Engineer: The target is an XRE family transcriptional regulator from Enterococcus: MESNLIHSKLKMKGKNVEWLANEMTAYGQPISASTIYKKLKGEVVFKASDIKLISQLLDFNNEEIMTIFFSELVSKKTHISVERIVMNEKKY

The starting design is an 88-residue minibinder: NSKRKMTVIDFLMPMMPILEELVVVIFKILEEEGKITEKTKKKLKKIFKKKFKKESKKKGIDYDEHVDKIADQVIDKAVEVTEKAHNN

A model of the two together, with the target as the first chain:
């Protein structure tokens, strides 16, 4: 899962979630380590701006950025009605 | 030249509603057919690139060959991630 990607990158860099919260806050996006933990657990969604800044701080490549982005979208869509959103079937 | 070519993240952010729609459509196809074939992926690219082009025009984004390659990569990744999640 993509929270595993963020955890793996932090581990590889010798950093932790507290460091990430501090860096995001220093770059003008105030956030607590507690909130990041909730986002990593899936209890709170990552915003696009979160993903952008985290990607910059952890040096994610394009593949990693896309993986994180779509994993977050996929998690959100588990409770959305498919019929309401399917464009190919809007004809009636 | 002061203009930078668009990055993947710069594409993803303005296209969020279209990307959400793409994921939902992929889920529906997976529920009905169990996998995303190459034929189906081509159809998704045709439909969703039209949407990306329209949104690009609205947002002042120049939809050039570089952006078209990003769109290809983005749709490929959407299929990959969604299919993996569905099959888990």
């Amino acid at each position: 899962m993509e929270s595993n990607l963020i955890h793996s990158k932090l581990k590889m860099k010798g950093k932790n979630v507290e460091w990430l919260a501090n860096e995001m806050t220093a770059y003008g996006q105030p956030i607590s380590a507690s909130t990041i933990y909730k986002k990593l657990k899936g209890e709170v969604v990552f915003k696009a701006s979160d993903i952008k800044l985290i990607s910059q701080l952890l040096d994610f490549n394009n593949e990693e950025i896309m993986t994180i982005f779509f994993s977050e979208l996929v998690s959100k869509k588990t409770h959305i009605s498919v019929e309401r959103i399917v464009m190919n079937e809007k004809k009636y | 030249n002061s203009k930078r070519k668009m990055t993947v993240i710069d594409f993803l952010m303005p296209m969020m509603p279209i990307l959400e729609e793409l994921v939902v459509v992929i889920f529906k196809i997976l529920e009905e057919e169990g996998k995303i074939t190459e034929k189906t992926k081509k159809k998704l690219k045709k439909i969703f690139k039209k949407k990306f082009k329209k949104e690009s025009k609205k947002k002042g984004i120049d939809y050039d060959e570089h952006v078209d390659k990003i769109a290809d990569q983005v749709i490929d990744k959407a299929v990959e991630v969604t299919e993996k999640a569905h099959n888990n």

Where do they meet?

Analyst: On a helical surface of the target, where Met66, Phe69, Phe70, Leu73 and Val74 form a hydrophobic patch flanked by Lys52, Glu63, Lys76 and Lys77. The binder covers it with helices 1 and 3. Every structure and change in binding here is computed, not measured.

Engineer: Binder Ala78 rests against target Phe70, while binder Glu21 and Glu32 make no lasting contact. Would E21A+E32H+A78K mature affinity?

Analyst: No, predicted affinity erodes sharply, and the binder cannot be placed with confidence. A long, charged lysine probably fits poorly where alanine meets the ring.

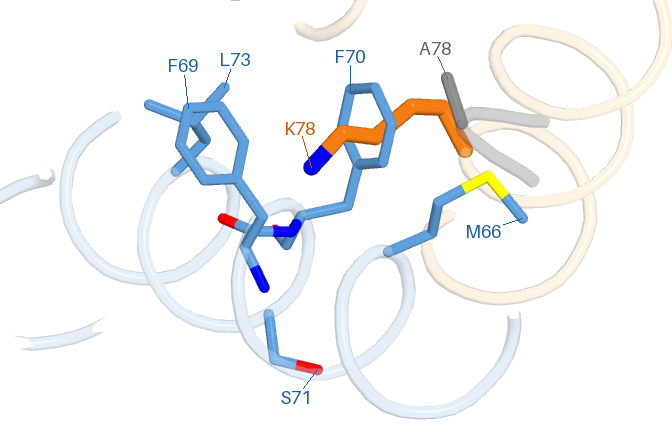
A78K overlaid on the earlier pose near target Met66, Phe69 and Phe70, with the old side chain gray, the new one orange and target residues blue. Only one of the repeated predictions is pictured each time, with dashes for its possible hydrogen bonds; a bond that most other predictions lack is treated as absent in the text.

Engineer: Binder Val8 touches target Asn62 and Met66, Glu20 pairs with target Lys76 and Lys77, and Ala78 meets Phe70. Before I order V8F+E20Y+A78D, does it hurt binding?

Analyst: Yes, predicted binding suffers, and the binder shifts. Phe8 adds target Ile65, but Tyr20 trades the salt bridges for target Thr78 and Val82, and Asp78 leaves Phe70. Lost charge pairing and a carboxylate beside the hydrophobic patch are plausible causes.

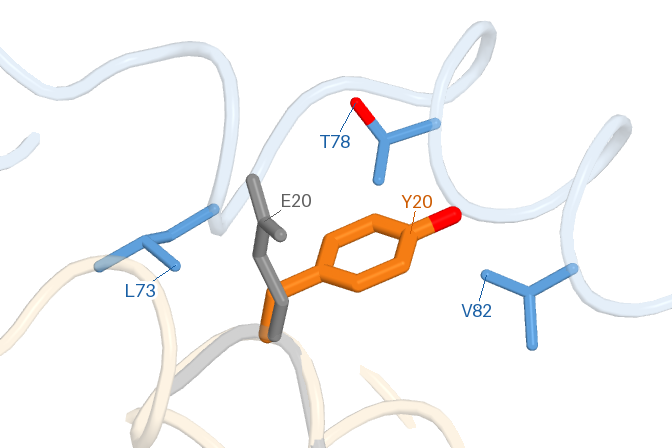
E20Y near target Leu73, Thr78 and Val82, with the old binder overlaid on the new pose.

Engineer: Binder Ile9 contacts target Lys52 and Ile65, Val24 target Lys77, and Phe27 target Val74 and Lys77. Binder Lys35 has no partner. Does I9M+V24D+F27L+K35V weaken the interaction?

Analyst: No, the modelled interaction tightens, making this the baseline. Met9 keeps Lys52, Leu27 meets target Thr78, and Val35 stays unengaged. Asp24 forms a salt bridge with target Lys77, a likely contributor, though it is not tested alone.

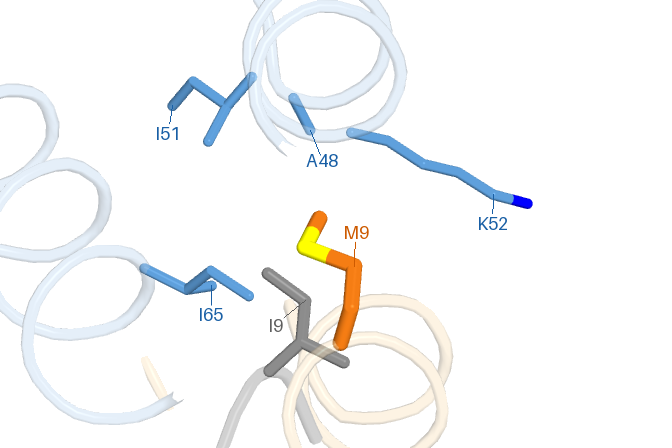
I9M beside target Ile51, Lys52 and Ile65.

Engineer: Binder Met9 touches target Lys52, Leu19 sits on Phe69 and Phe70, and Glu20 and Asp24 pair with target Lys76 and Lys77. What's the verdict on M9F+L19F+E20M+D24S?

Analyst: Unfavourable, with much weaker predicted binding. Phe9 gains target Ile51 and Ile65, but Phe19 loses Phe69. Both salt bridges vanish, and Ser24's hydrogen bond to target Lys77 probably cannot compensate.

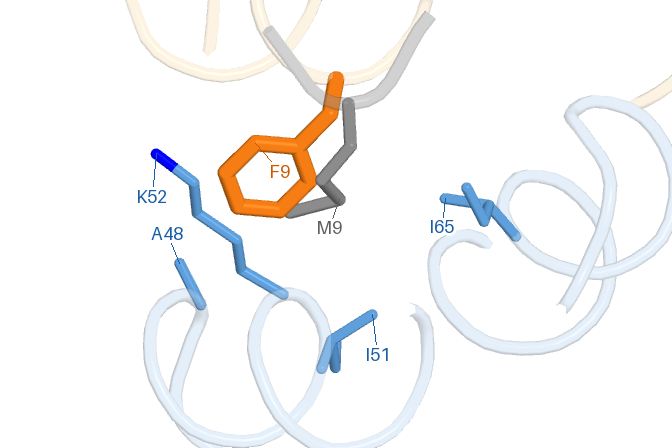
M9F beside target Ile51, Lys52 and Ile65.

Engineer: Binder Met13 touches target Ala48, Leu19 covers both phenylalanines, and Asn88 is free. Is M13Y+L19S+N88D affinity-maturing?

Analyst: No, computed affinity drops steeply, with no reliable pose. Serine is probably too small and polar to cover those rings, and tyrosine may crowd Ala48.

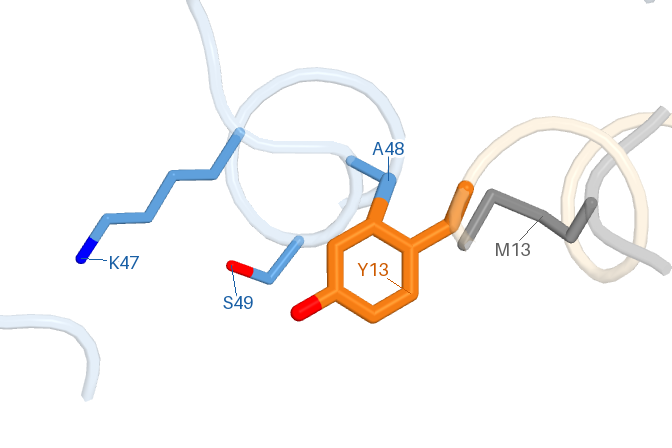
M13Y near target Lys47, Ala48 and Ser49.

Engineer: Binder Met16 lies against target Phe69, while binder Glu33 and Glu83 have no steady partners. Would M16E+E33F+E83Q hurt binding?

Analyst: No, it is predicted to help, and becomes the baseline. Glu16 still touches Phe69, and Phe33 and Gln83 remain off the interface. The contacts don't explain the gain.

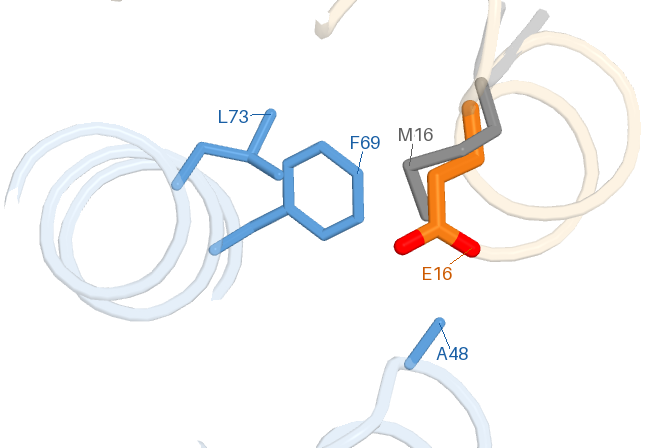
M16E near target Ala48, Phe69 and Leu73.

Engineer: Binder Val25, Ser56 and Asp62 make no lasting target contact. Does V25T+S56A+D62K weaken the interaction?

Analyst: No, the predicted interaction is essentially unaffected, consistent with the replacements not engaging the target either. The baseline stays.

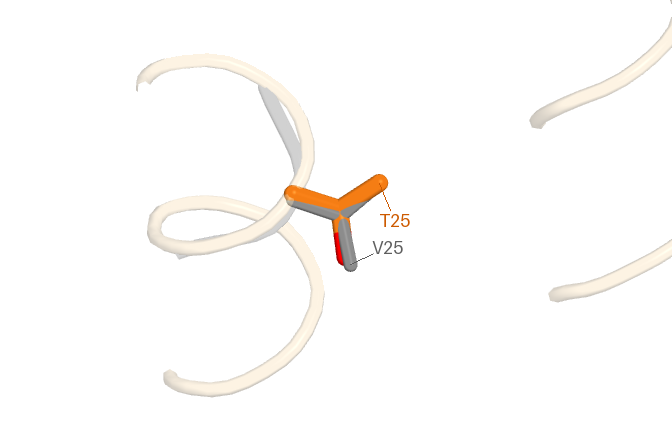
V25T, with no target residue close enough to draw.

Engineer: Binder Val8 touches target Asn62 and Met66, and Leu19 and Ala78 both meet Phe70. Binder Lys77 pairs with target Glu63 and lies along Met66 and Phe70. Your verdict on V8W+L19A+K77V+A78E?

Analyst: Strongly unfavourable in the prediction, with no dependable placement. Valine cannot form the salt bridge, alanine offers less hydrophobic cover, and glutamate brings charge toward Phe70. Any could contribute.

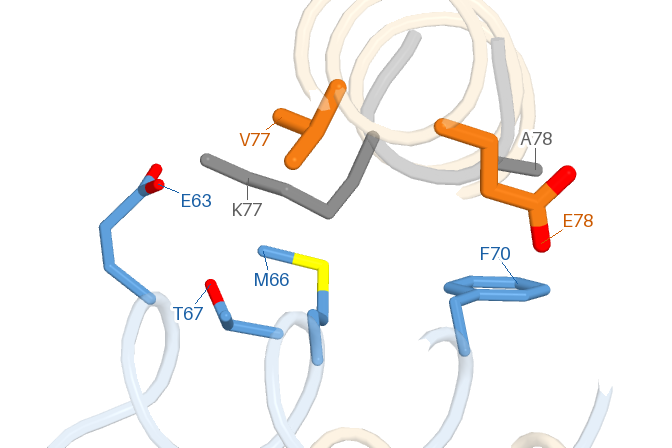
K77V+A78E overlaid on the earlier pose near target Glu63, Met66 and Phe70.

Engineer: Binder Met9 contacts target Lys52, Asp24 pairs with target Lys77, and Thr82 touches target Val74. Does M9E+D24W+T82F mature affinity?

Analyst: No, expected affinity erodes badly, and the pose is uncertain. Tryptophan gives up the charge pair, and two large rings may not fit where small residues sat.

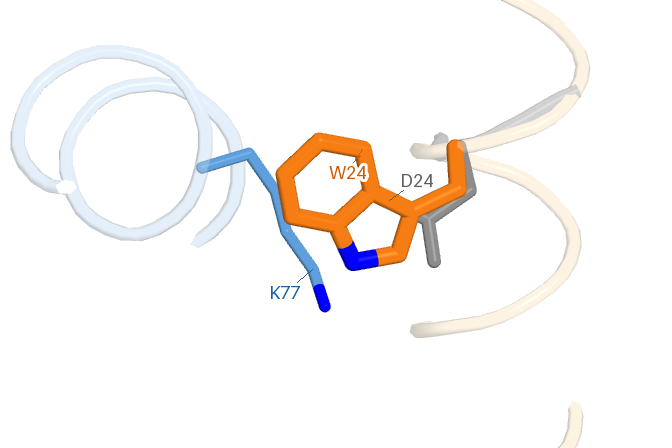
D24W overlaid on the earlier pose beside target Lys77.

Engineer: Binder Glu20 and Asp24 pair with the target's lysines, and Val23 nestles among target Phe70, Leu73 and Val74. Before I order E20R+V23A+D24E, does binding suffer?

Analyst: Yes, heavily, by prediction, and the pose moves. Arg20 puts positive charge near target Lys76, Ala23 only grazes the patch, and Glu24 hydrogen-bonds to target Thr78 instead of pairing with Lys77. Repulsion and looser packing probably combine.

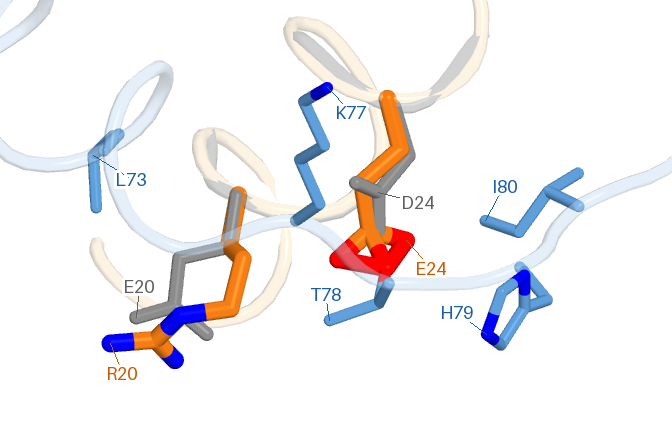
E20R+D24E near target Leu73, Lys77 and Thr78, with the old binder overlaid on the new pose.

Engineer: Binder Leu12, Gln73 and Thr82 touch target Phe69, Met66 and Val74, respectively. Does L12F+Q73F+T82F weaken the interaction?

Analyst: Yes, the computed interaction is far weaker, with no trustworthy pose. Even a hydrophobic surface has limited room, and the added rings may overfill it.

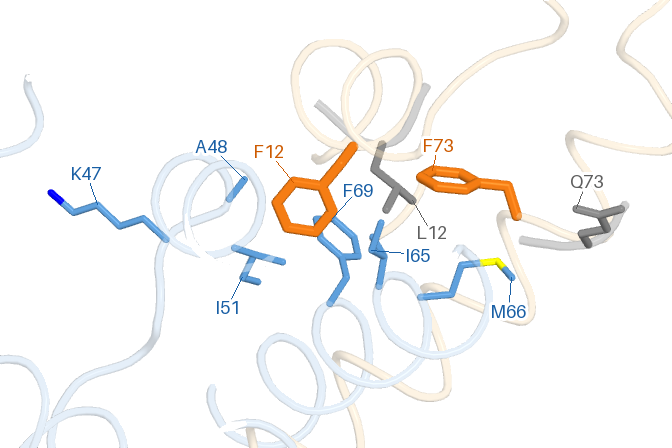
L12F+Q73F overlaid on the earlier pose near target Ile65, Met66 and Phe69.

Engineer: Binder Glu16 touches target Phe69, Glu20 pairs with Lys76, and Val81 contacts target Thr67, Phe70 and Ser71. What about E16K+E20D+V81T?

Analyst: Unfavourable: predicted binding falls a long way, and the placement is unresolved. Aspartate may be too short for Lys76, threonine adds polarity against Phe70, and lysine adds positive charge near a lysine-rich surface.

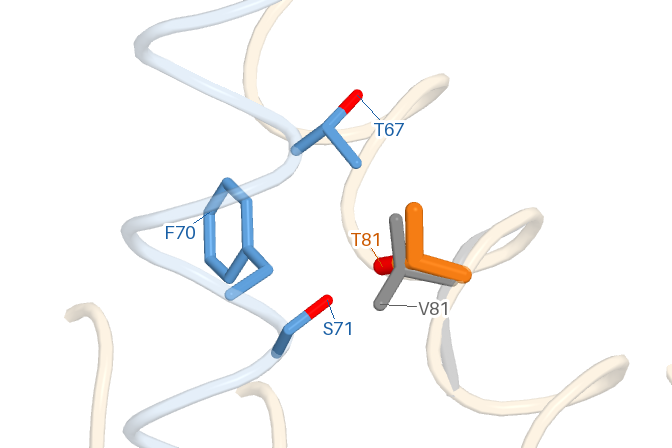
V81T overlaid on the earlier pose near target Thr67, Phe70 and Ser71.

Engineer: Binder Val8 and Gln73 touch target Met66, Leu12 meets Phe69, and Ala78 meets Phe70. Would V8L+L12H+Q73I+A78T count as affinity-maturing?

Analyst: No, modelled affinity declines greatly, without a credible pose. Histidine makes a hydrophobic contact more polar, and threonine may crowd Phe70, but the effects cannot be separated.

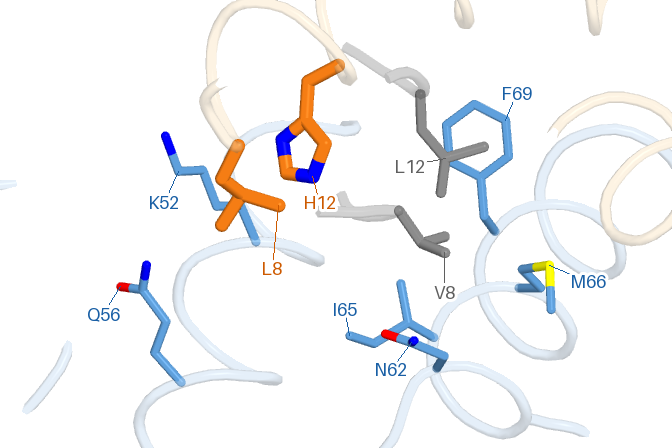
V8L+L12H overlaid on the earlier pose near target Asn62, Met66 and Phe69.

Engineer: Binder Val8 contacts target Asn62 and Met66, Met9 touches Lys52, Leu19 covers the phenylalanines, and Leu27 brushes target Lys77. Does V8A+M9L+L19R+L27Y hurt binding?

Analyst: Yes, predicted binding suffers severely, and no pose is convincing. Arginine's charge in the hydrophobic centre is the likeliest problem.

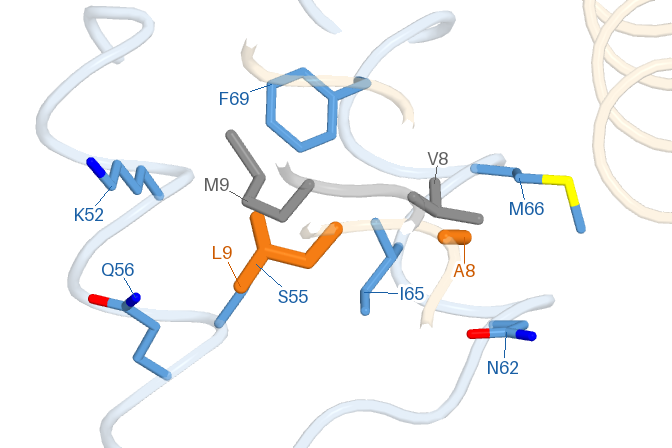
V8A+M9L near target Lys52, Asn62 and Met66.

Engineer: Binder Glu16 touches target Phe69, Val23 sits on Phe70, Leu73 and Val74, and Asp24 pairs with target Lys77. Does E16L+V23A+D24E weaken the interaction?

Analyst: Yes, it is predicted to weaken considerably. Leu16 keeps Phe69, but Ala23 loses its contacts and Glu24 only skims target Lys77. This suggests that side-chain length matters even when polarity or charge is preserved.

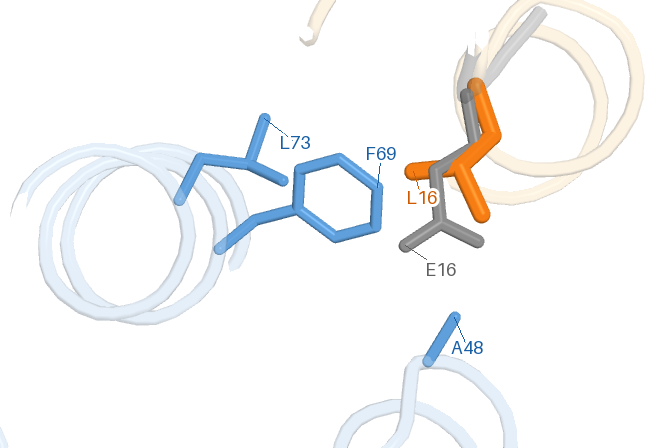
E16L near target Ala48, Phe69 and Leu73.

Engineer: Binder Glu20 pairs with target Lys76, binder Lys77 pairs with target Glu63, and Val23 sits on the hydrophobic patch. What's the verdict on E20R+V23T+K77M?

Analyst: Unfavourable, with far weaker computed binding. Met77 touches target Glu63 and Met66 but forms no salt bridge, while Arg20 and Thr23 make only glancing contact. Losing charge pairs on both flanks probably compounds the looser centre.

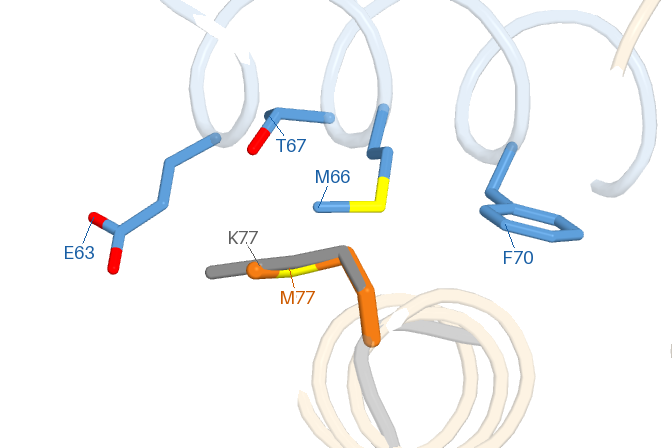
K77M near target Glu63, Met66 and Phe70, with the old binder overlaid on the new pose.

Engineer: Binder Pro14, Ile18 and Ser56 have no steady target partners. Would P14A+I18V+S56A mature affinity?

Analyst: Yes, predicted affinity improves, and this becomes the baseline. None of the replacements engages the target, but binder Leu12 gains target Met66 and Val23 regains target Lys77. Removing a proline may steady helix 1, though that is an inference.

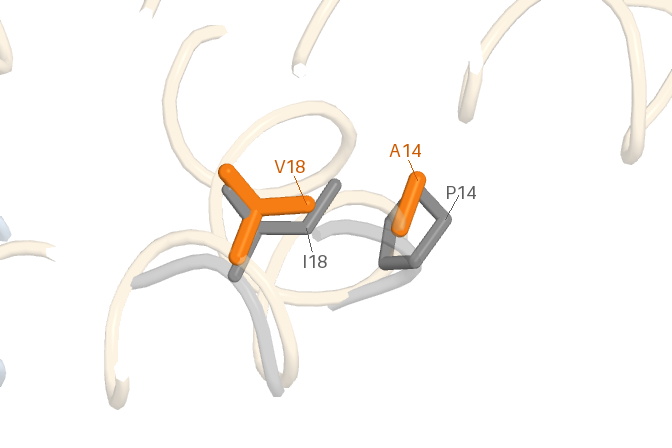
P14A+I18V, with no target residue close enough to draw.

Engineer: Which design is best overall?

Analyst: That one, carrying I9M+V24D+F27L+K35V, M16E+E33F+E83Q and P14A+I18V+S56A. It is predicted to bind far better than the start, with a confidently modelled interface: NSKRKMTVMDFLMAMEPVLEELVDVILKILEEFGVITEKTKKKLKKIFKKKFKKEAKKKGIDYDEHVDKIADQVIDKAVEVTQKAHNN

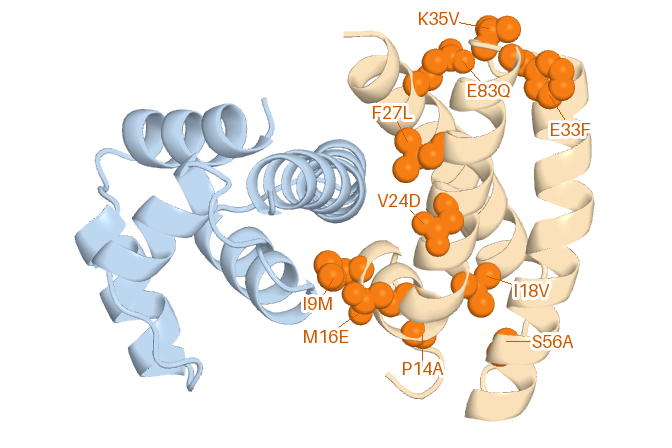
The final complex, with the target pale blue, the binder pale orange and side chains that differ from the start as orange spheres.

Engineer: So what does this target want from a binder?

Analyst: The predictions favour closely fitted aliphatic side chains over its hydrophobic patch: binder Val8 on Met66, Leu12 and Leu19 on Phe69 and Phe70, Val23 on Phe70, Leu73 and Val74, and small Ala78 and Val81 against Phe70. Binder Met9 and Met13 cover the edge near target Lys52.

Around that patch they favour complementary charges with the appropriate reach: binder Glu20 for target Lys76, binder Asp24 for target Lys77, and binder Lys77 for target Glu63.

They argue against breaking those pairs, shrinking binder Leu19 or Val23, putting polar groups at 19, 23 or 78, and crowding the interface with aromatic rings. Since the substitutions come in groups, these patterns are firmer than any claim about a single residue.